Mutations in a minibinder against a Bifidobacterium response regulator transcription factor

The site on this response regulator posed a problem of mixed chemistry: aromatic and aliphatic side chains lay close to both acidic and basic ones. A binder had to cover the nonpolar surface while accommodating charges of either sign. All structures and binding effects described here were computed, and would need confirmation by experiment.

Target sequence: MDGAGRPAAFTLGMVDNDEMSLWSLERIIRERIPQATLLWTTRDGSQALSYASNPDMQPDVMMVDMSMEVLSGLTVCRRIRRAGDEVSLLAITSFALAVYAADASRAGAQGIATKNDEEDLIAGLTAVADGGVYGGDGFETAPMAHFRLENAPATVQDMLTTREAQTMDLLAEGLDDETIAQRLNVSRDTVRKHVQTSMHKLGVNTRWQALLRWTGSEKNGRRYAL

Starting binder sequence: MSSFDYLRRLAYADEEEEQIEIIKELIAFLRSEGEDELADEHERLLRRYEREDGDPEAREELDEAITRHAARVLQRAAEEEAAQ

Folding the sequences together gives this model.
């Protein structure tokens, strides 16, 4: 807030696979949050990572959809937060907040808001733009989350390259190698190489073992009868 | 027991012989539940792998099919949790 009680200006980036969601979000920003300057929108999580690491394109705040395909919003958040504390992250979802809230906070997001409630989005965005947190007890400020993740042991999410992570996320969607190859614009043999390399890095000898480790379902398998 | 139980056991099996036995049990389970199309797919790939004396390409195709099945089971469980 400035000395006249007006919200401080900030720059914003948004990533969501759904183009209609991006258009709806852009309308809300334009109509309700004039202090935000939208630098970019993208449907591609890897492009969002590229923007976040580029000083000329790095926004003050990013809105990151949690249920993205190809590269999950959790992976995007974790990589940005582990790399630094300069970008405030608001996780967004159209699903129940309980599905993602714990994982989003562990990944280093500052808050979570539902896409289904315009006032929740505005409140969440405003809170994280001001350097605060939103959406529950587990969320930390960007500097604190960065400190925690920078000093934490490397996780499976840190071990794979962006292409390997994309491949594993597409496997988690239940896609076959040919479909994955088409989505990534690579050959089927390249997909299989990424899978084999991921298996090696993760210390396993089957795709299913690698997928389980990549998704964290070994730990979350308590909920799925493990 | 459910498909998830067999897939979980498979994830923790370290030895190939153990993995193959669990896959055979999964196939039998799928048939007992009326999932004949899925069982046929897994059985065809397993028989190819066994017939071709452990050919790496045959193993890769079997592994791919098992992983697709497992991914869909995980997605379904996640969707059921989200609906609560």
């Amino acid at each position: 807030m400035d000395g006249a009680g007006r919200p401080a200006a900030f720059t914003l980036g948004m990533v969501d696979n759904d183009e209609m969601s991006l258009w709806s979000l852009e309308r809300i920003i334009r109509e309700r949050i004039p202090q935000a300057t939208l630098l970019w929108t993208t449907r591609d999580g890897s492009q969002a990572l590229s923007y976040a690491s580029n000083p000329d394109m790095q926004p003050d705040v990013m809105m990151v959809d949690m249920s993205m395909e190809v590269l999950s919003g959790l992976t995007v958040c974790r990589r940005i937060r582990r790399a630094g504390d300069e970008v405030s992250l608001l996780a967004i979802t159209s699903f129940a907040l309980a599905v993602y809230a714990a994982d989003a906070s562990r990944a280093g997001a500052q808050g979570i808001a539902t896409k289904n409630d315009e006032e929740d989005l505005i409140a969440g965005l405003t809170a994280v733009a001001d350097g605060g947190v939103y959406g529950g007890d587990g969320f930390e400020t960007a500097p604190m989350a960065h400190f925690r993740l920078e000093n934490a042991p490397a996780t499976v999410q840190d071990m794979l390259t962006t292409r390997e992570a994309q491949t594993m996320d597409l496997l988690a969607e239940g896609l076959d190698d040919e479909t994955i190859a088409q989505r990534l614009n690579v050959s089927r043999d390249t997909v299989r190489k990424h899978v084999q390399t991921s298996m090696h890095k993760l210390g396993v000898n089957t795709r299913w073992q690698a997928l389980l480790r990549w998704t964290g379902s070994e730990k979350n398998g308590r909920r799925y009868a493990l | 027991m459910s498909s998830f139980d067999y897939l979980r056991r498979l994830a923790y099996a370290d030895e190939e012989e153990e993995q193959i036995e669990i896959i055979k049990e999964l196939i039998a389970f799928l048939r007992s539940e009326g999932e004949d199309e899925l069982a046929d797919e897994h059985e065809r790939l397993l028989r190819r792998y066994e017939r071709e004396d452990g050919d790496p390409e045959a193993r890769e195709e079997l592994d791919e099919a098992i992983t697709r099945h497992a991914a869909r089971v995980l997605q379904r469980a996640a969707e059921e949790e989200a609906a609560q």

The helical binder had 84 residues; below, positions up to 84 belong to the binder and all higher positions to the target. Initially, helix 1 and the following loop hydrogen-bonded through their backbone to target W208, Q209 and N205, while helix 4 ran from target R192 past R207 and W208 to Y224. Each variant was made from, and compared with, the best design so far, called the current lead.

1. E25Q, D63E and A77L: a better binder, by prediction. The longer E63 kept the aspartate's packing on T206 and R207 and its hydrogen bond to the R207 backbone, and also reached W208. L77 lay against Y224, as alanine had, and position 25 remained off the interface. In helix 1, L10 replaced L7 as the partner of W208. No single mutation could be credited, and all three were carried forward.

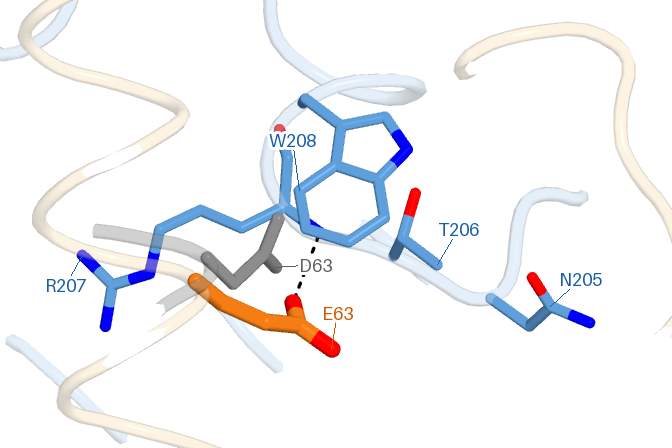
D63E beside target N205, T206, R207 and W208, with the old side chain gray, the new one orange and target residues blue. Dashes in these pictures mark polar contacts in a single prediction; a bond that most other predictions lack is treated as absent in the text.

2. When E64H was applied, predicted binding went down. E64 had sat near the like charges of D176 and D177, but had formed salt bridges with R188 and R192 and a hydrogen bond to the D177 backbone. Histidine exchanged these for packing and hydrogen bonding with R207, apparently a poor trade in this background. The lead was unchanged.

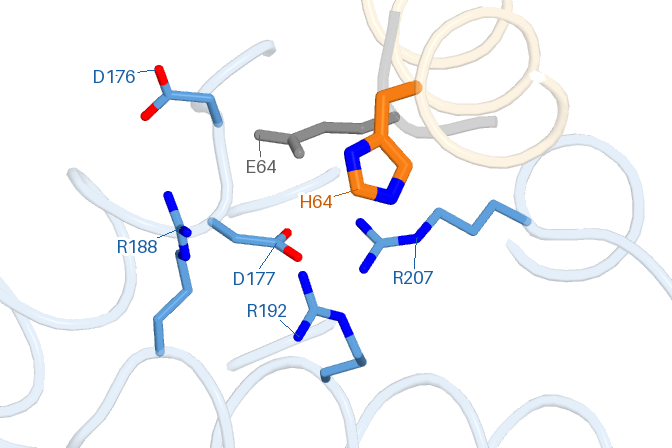
E64H with target D176, D177, R188, R192 and R207.

3. With R8E, E60R, T67D and L74Y, modelled engagement faded sharply, and the binder could not be placed reliably. E60R reversed a charge that had paired with R207, T67D put an acid where threonine had packed on R207 and L211, and L74Y enlarged a residue resting on L211 and L212. Any of these might have been responsible.

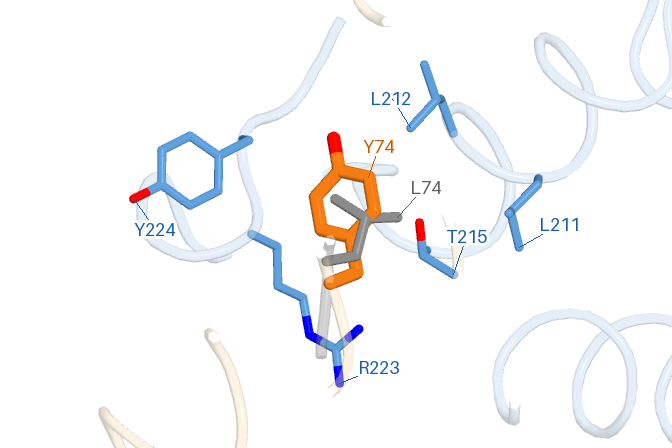
L74Y, overlaid on the earlier design's pose, with target L211, L212, T215, R223 and Y224.

4. E60A, L74I and E81Q: probably a worse binder in the model. Alanine gave up the salt bridge to R207 and only grazed R192. I74 preserved the packing on L211 and L212, while Q81 lost a marginal contact with R222 and Y224. Removing an acid beside the target's arginines was a plausible cause, though it was not isolated.

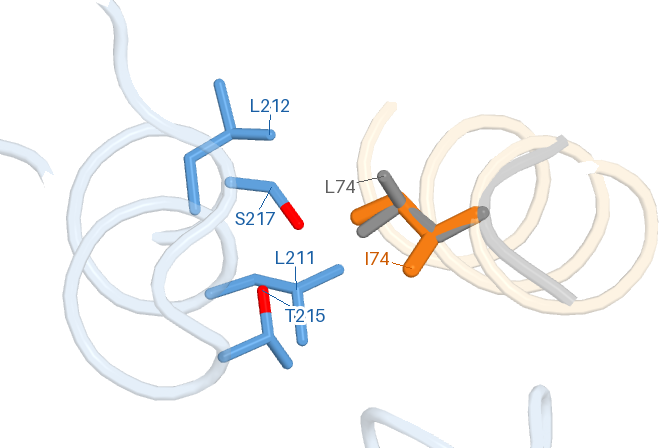
L74I with target L211, L212, T215 and S217.

5. On introducing E61G, I66L and Q75E, computed binding fell steeply and no dependable arrangement emerged. I66 had packed on W208, and Q75 had hydrogen-bonded to the backbone of A172 and E173. Glutamate at 75 would lack the amide's donor and face the acidic E173, while glycine at the peripheral position 61 might have loosened helix 4.

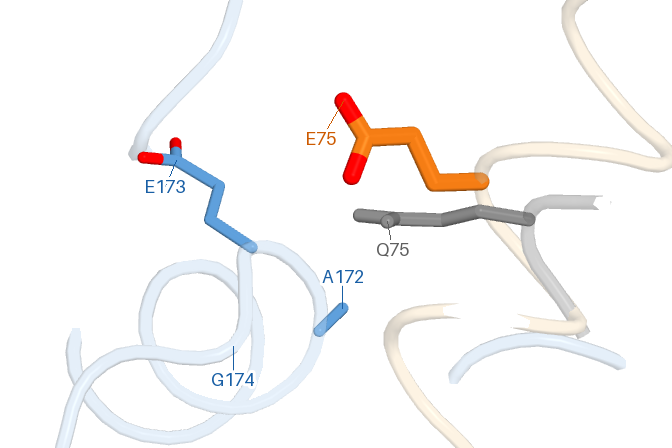
Q75E with target A172, E173 and G174.

6. The variant carrying E60D, E61P, L74I and E81M was predicted to engage far more weakly, with its position left uncertain. Proline within helix 4 was an obvious suspect, since it interrupts helical hydrogen bonding. The shorter D60 might also have failed to reach R207. L74I had been compatible with a defined complex in variant 4.

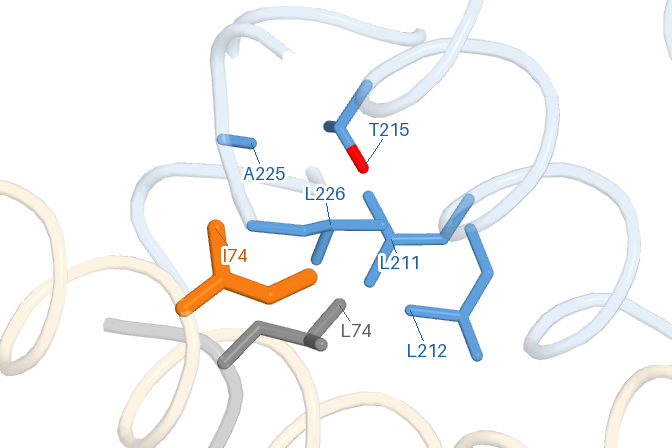
L74I with target L211, L212, T215, A225 and L226.

7. R8V, A11L, E64R and R68H: a much worse binder, as modelled. R64 replaced the glutamate's salt bridges with a positive charge near R192 and R207, suggesting repulsion. H68 hydrogen-bonded to the G174 backbone but no longer covered L175 and D176. Added packing of L11 on Q209 did not rescue the set, and position 8 stayed marginal.

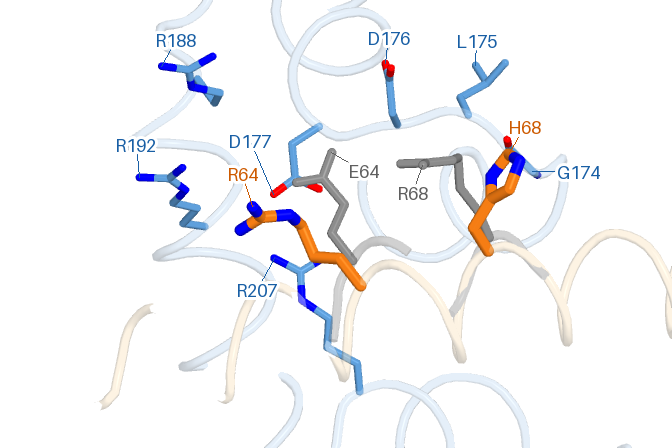
E64R and R68H with target G174, L175, D176, D177, R188, R192 and R207.

8. When R59D was applied alone, predicted binding dropped greatly and the complex became ill-defined. R59 had only brushed T206 and W208, so its contacts did not explain the effect. A short acid beside the binder's own E60 and E63 may have destabilized this stretch of helix.

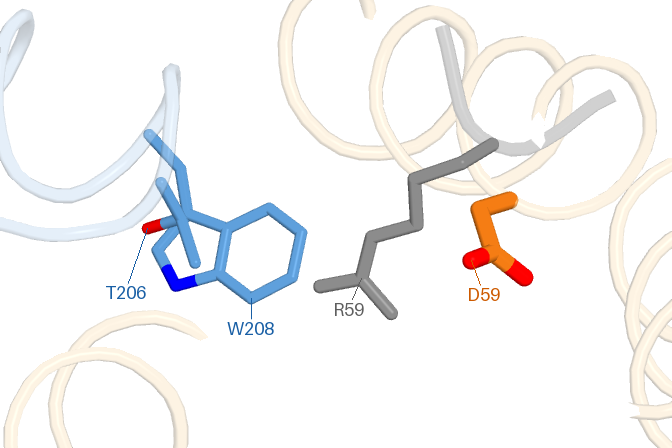
R59D with target T206 and W208.

9. With S2T, E64H, A70L and A71G, computed engagement intensified. A70 had scarcely reached L211, whereas L70 packed on W208, L211 and L212, a nonpolar patch well suited to leucine. G71 gave up packing on A172, T2 made no lasting contact, and H64 again bonded to R207. E60 switched its salt bridge from R207 to R192. Because E64H alone had been unfavorable, L70 was a plausible but unproven source of the gain. This variant became the current lead.

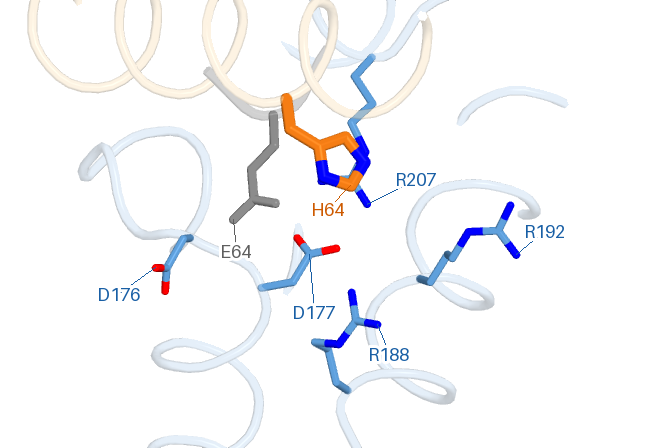
E64H with target D176, D177, R188, R192 and R207.

10. R47N: probably a neutral change in predicted binding. Neither arginine nor asparagine at this helix 3 position made sustained contact with the target, which fitted the result. The mutation was not kept.

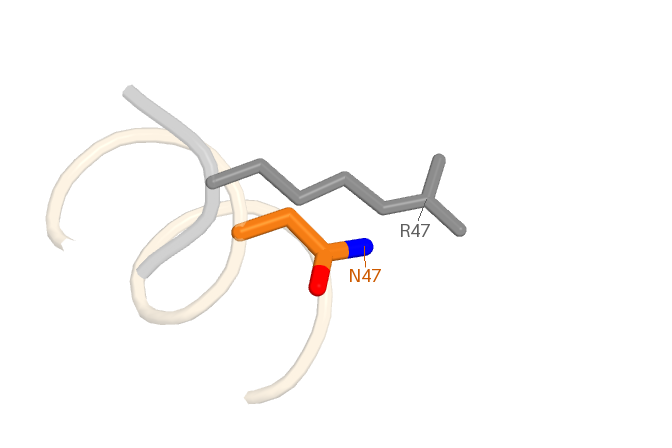
R47N, with no target residue near enough to be drawn.

11. Once A11Y, L74T and E81Q were applied, modelled binding went down. Y11 kept its backbone hydrogen bond to Q209 and added packing on Q209, L212 and L226. However, the smaller, more polar T74 lost leucine's packing on L211 and Y224, and Q81 left R223. The losses along helix 4 may have outweighed the gain in helix 1.

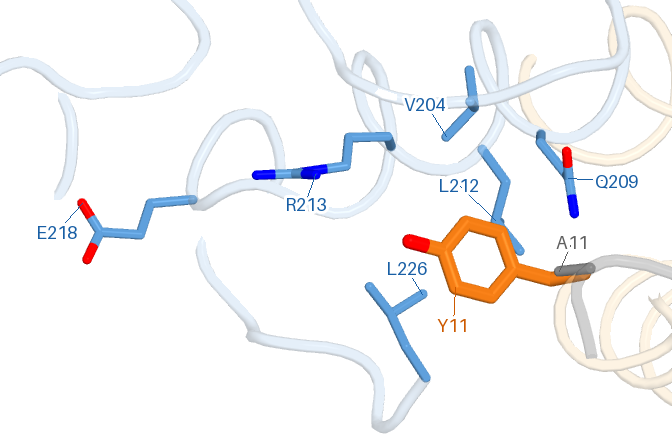
A11Y with target V204, Q209, L212, R213, E218 and L226.

12. The R8E, I66F and Q75R variant's predicted engagement faded greatly. F66 still lay on W208, but R75 only skimmed E173, on which glutamine had packed, despite the complementary charge. E8 remained peripheral. Elsewhere, F4 and L77 lost Y224 and Y12 lost its hydrogen bond to the E218 backbone, suggesting a broader disturbance that could not be assigned to one mutation.

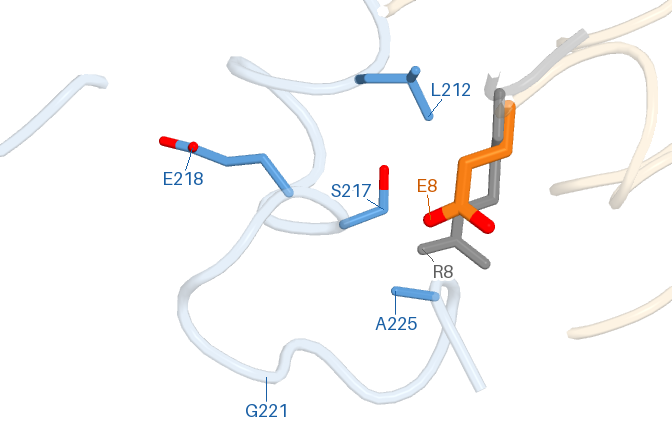
R8E with target L212, S217, E218, G221 and A225.

13. L10K: a worse binder, according to the prediction. L10 had packed on W208 and hydrogen-bonded to it through the backbone; lysine did neither and merely brushed Q209. New contacts from A11, Y12 and A13 did not compensate. Leucine's compact nonpolar shape appeared to suit the indole ring better than a flexible, charged chain.

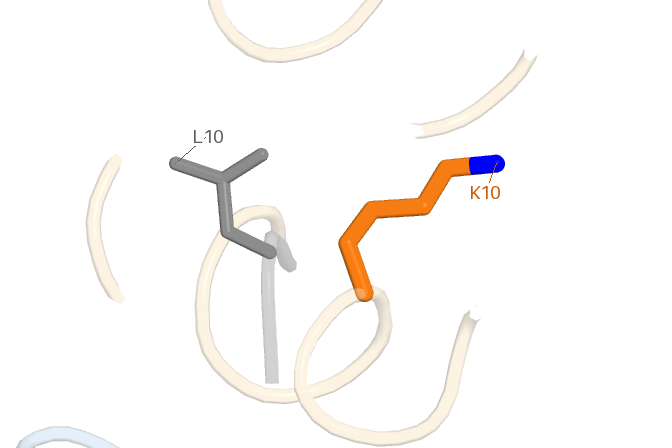
L10K, with the old binder overlaid on the new pose and no target residue near enough to be drawn.

14. When L10F, R59V and R68H were combined, computed binding went far down, leaving no trustworthy placement. The set altered the W208 partner at 10 and the arginine packed on L175 and D176, and put a poor helix former at 59. Their separate effects were unresolved.

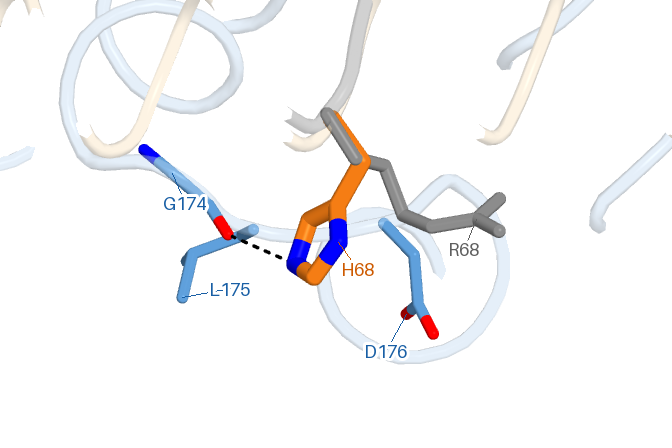
R68H with target G174, L175 and D176.

15. With R8E, L10N, A13V and T67D, predicted engagement faded severely, and the binder found no well-defined position. L10 had packed on W208 and T67 had hydrogen-bonded to its backbone, so changing both may have undermined the interface there. R8 and A13 had made only light contacts.

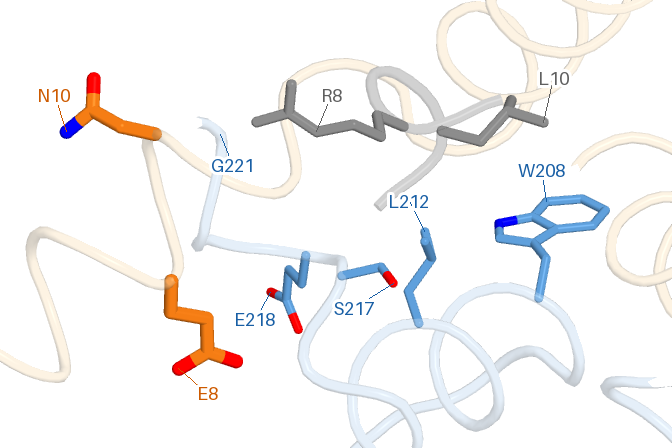
R8E and L10N, overlaid on the earlier design's pose, with target W208, L212, S217, E218 and G221.

16. L7F: probably a better binder in the model. Phenylalanine, like leucine, only grazed L212, so direct contact did not explain the gain. A13 acquired a backbone hydrogen bond to Q209, perhaps because the ring adjusted how helix 1 sat. The mutation was carried into the current lead.

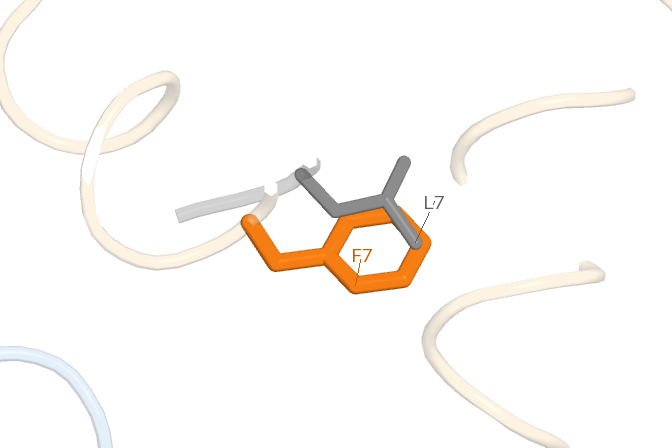
L7F, with no target residue near enough to be drawn.

17. When T2Y, V73Y, R76I and E81I were applied, predicted binding went down. Positions 2, 73 and 76 stayed off the interface, while I81 kept V99 and added A225 and L226. The contacts did not account for the decline; extra hydrophobic groups away from the target may have suited the binder poorly.

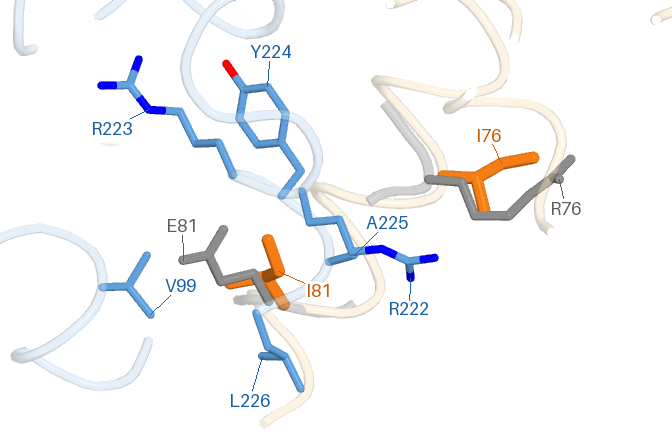
E81I and R76I with target V99, R222, R223, Y224, A225 and L226.

18. With Y12R, R59F, E63D and R68E, modelled engagement remained about steady. F59 packed on T206 and W208, and D63 retained the glutamate's contacts, including W208. R12 lost the packing and hydrogen bond with E218, while E68 lost L175 and brought a like charge to D176. Gains and losses may have cancelled, and the lead was retained.

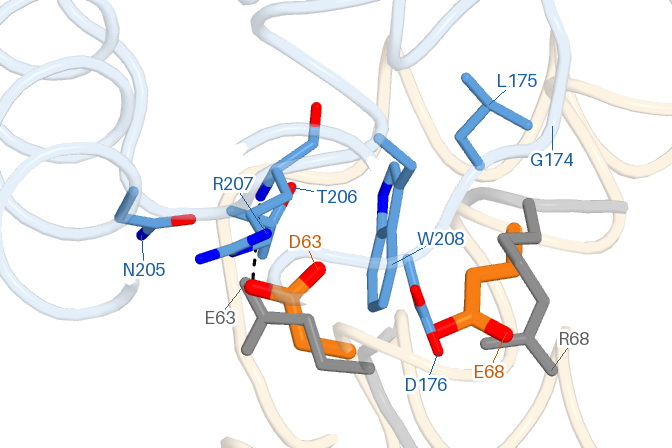
E63D and R68E with target G174, L175, D176, N205, T206, R207 and W208.

The best design was variant 16, carrying S2T, L7F, E25Q, D63E, E64H, A70L, A71G and A77L. It was predicted to bind far better than the starting design, with a confidently modelled interface.

Final binder sequence: MTSFDYFRRLAYADEEEEQIEIIKQLIAFLRSEGEDELADEHERLLRRYEREDGDPEAREELEHAITRHLGRVLQRLAEEEAAQ

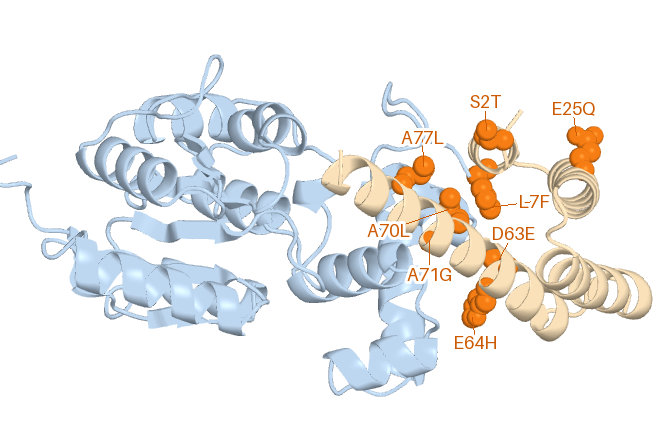
The final complex, with the target pale blue, the binder pale orange and side chains differing from the start as orange spheres.

Overall, the predictions favored nonpolar cover of target W208, L211, L212 and Y224, supplied by binder L10, I66, L70, L74 and L77, with phenylalanine at the nearby position 7. Around this cover they favored an acid at 60 facing the target's arginines, an acid at 63 and threonine at 67 bonding to the R207 and W208 backbone, glutamine at 75 against E173, and backbone hydrogen bonds from positions 10, 11 and 13 to W208 and Q209. Histidine at 64 succeeded only in company with other mutations.

The clearest changes to avoid were lysine at 10 and aspartate at 59. On weaker evidence from combined mutations, the predictions also disfavored arginine at 60 or 64, aspartate at 67, a charge at 75, threonine at 74, and proline or glycine at 61. Extra peripheral packing, as at 11 and 81, did not ensure better predicted binding.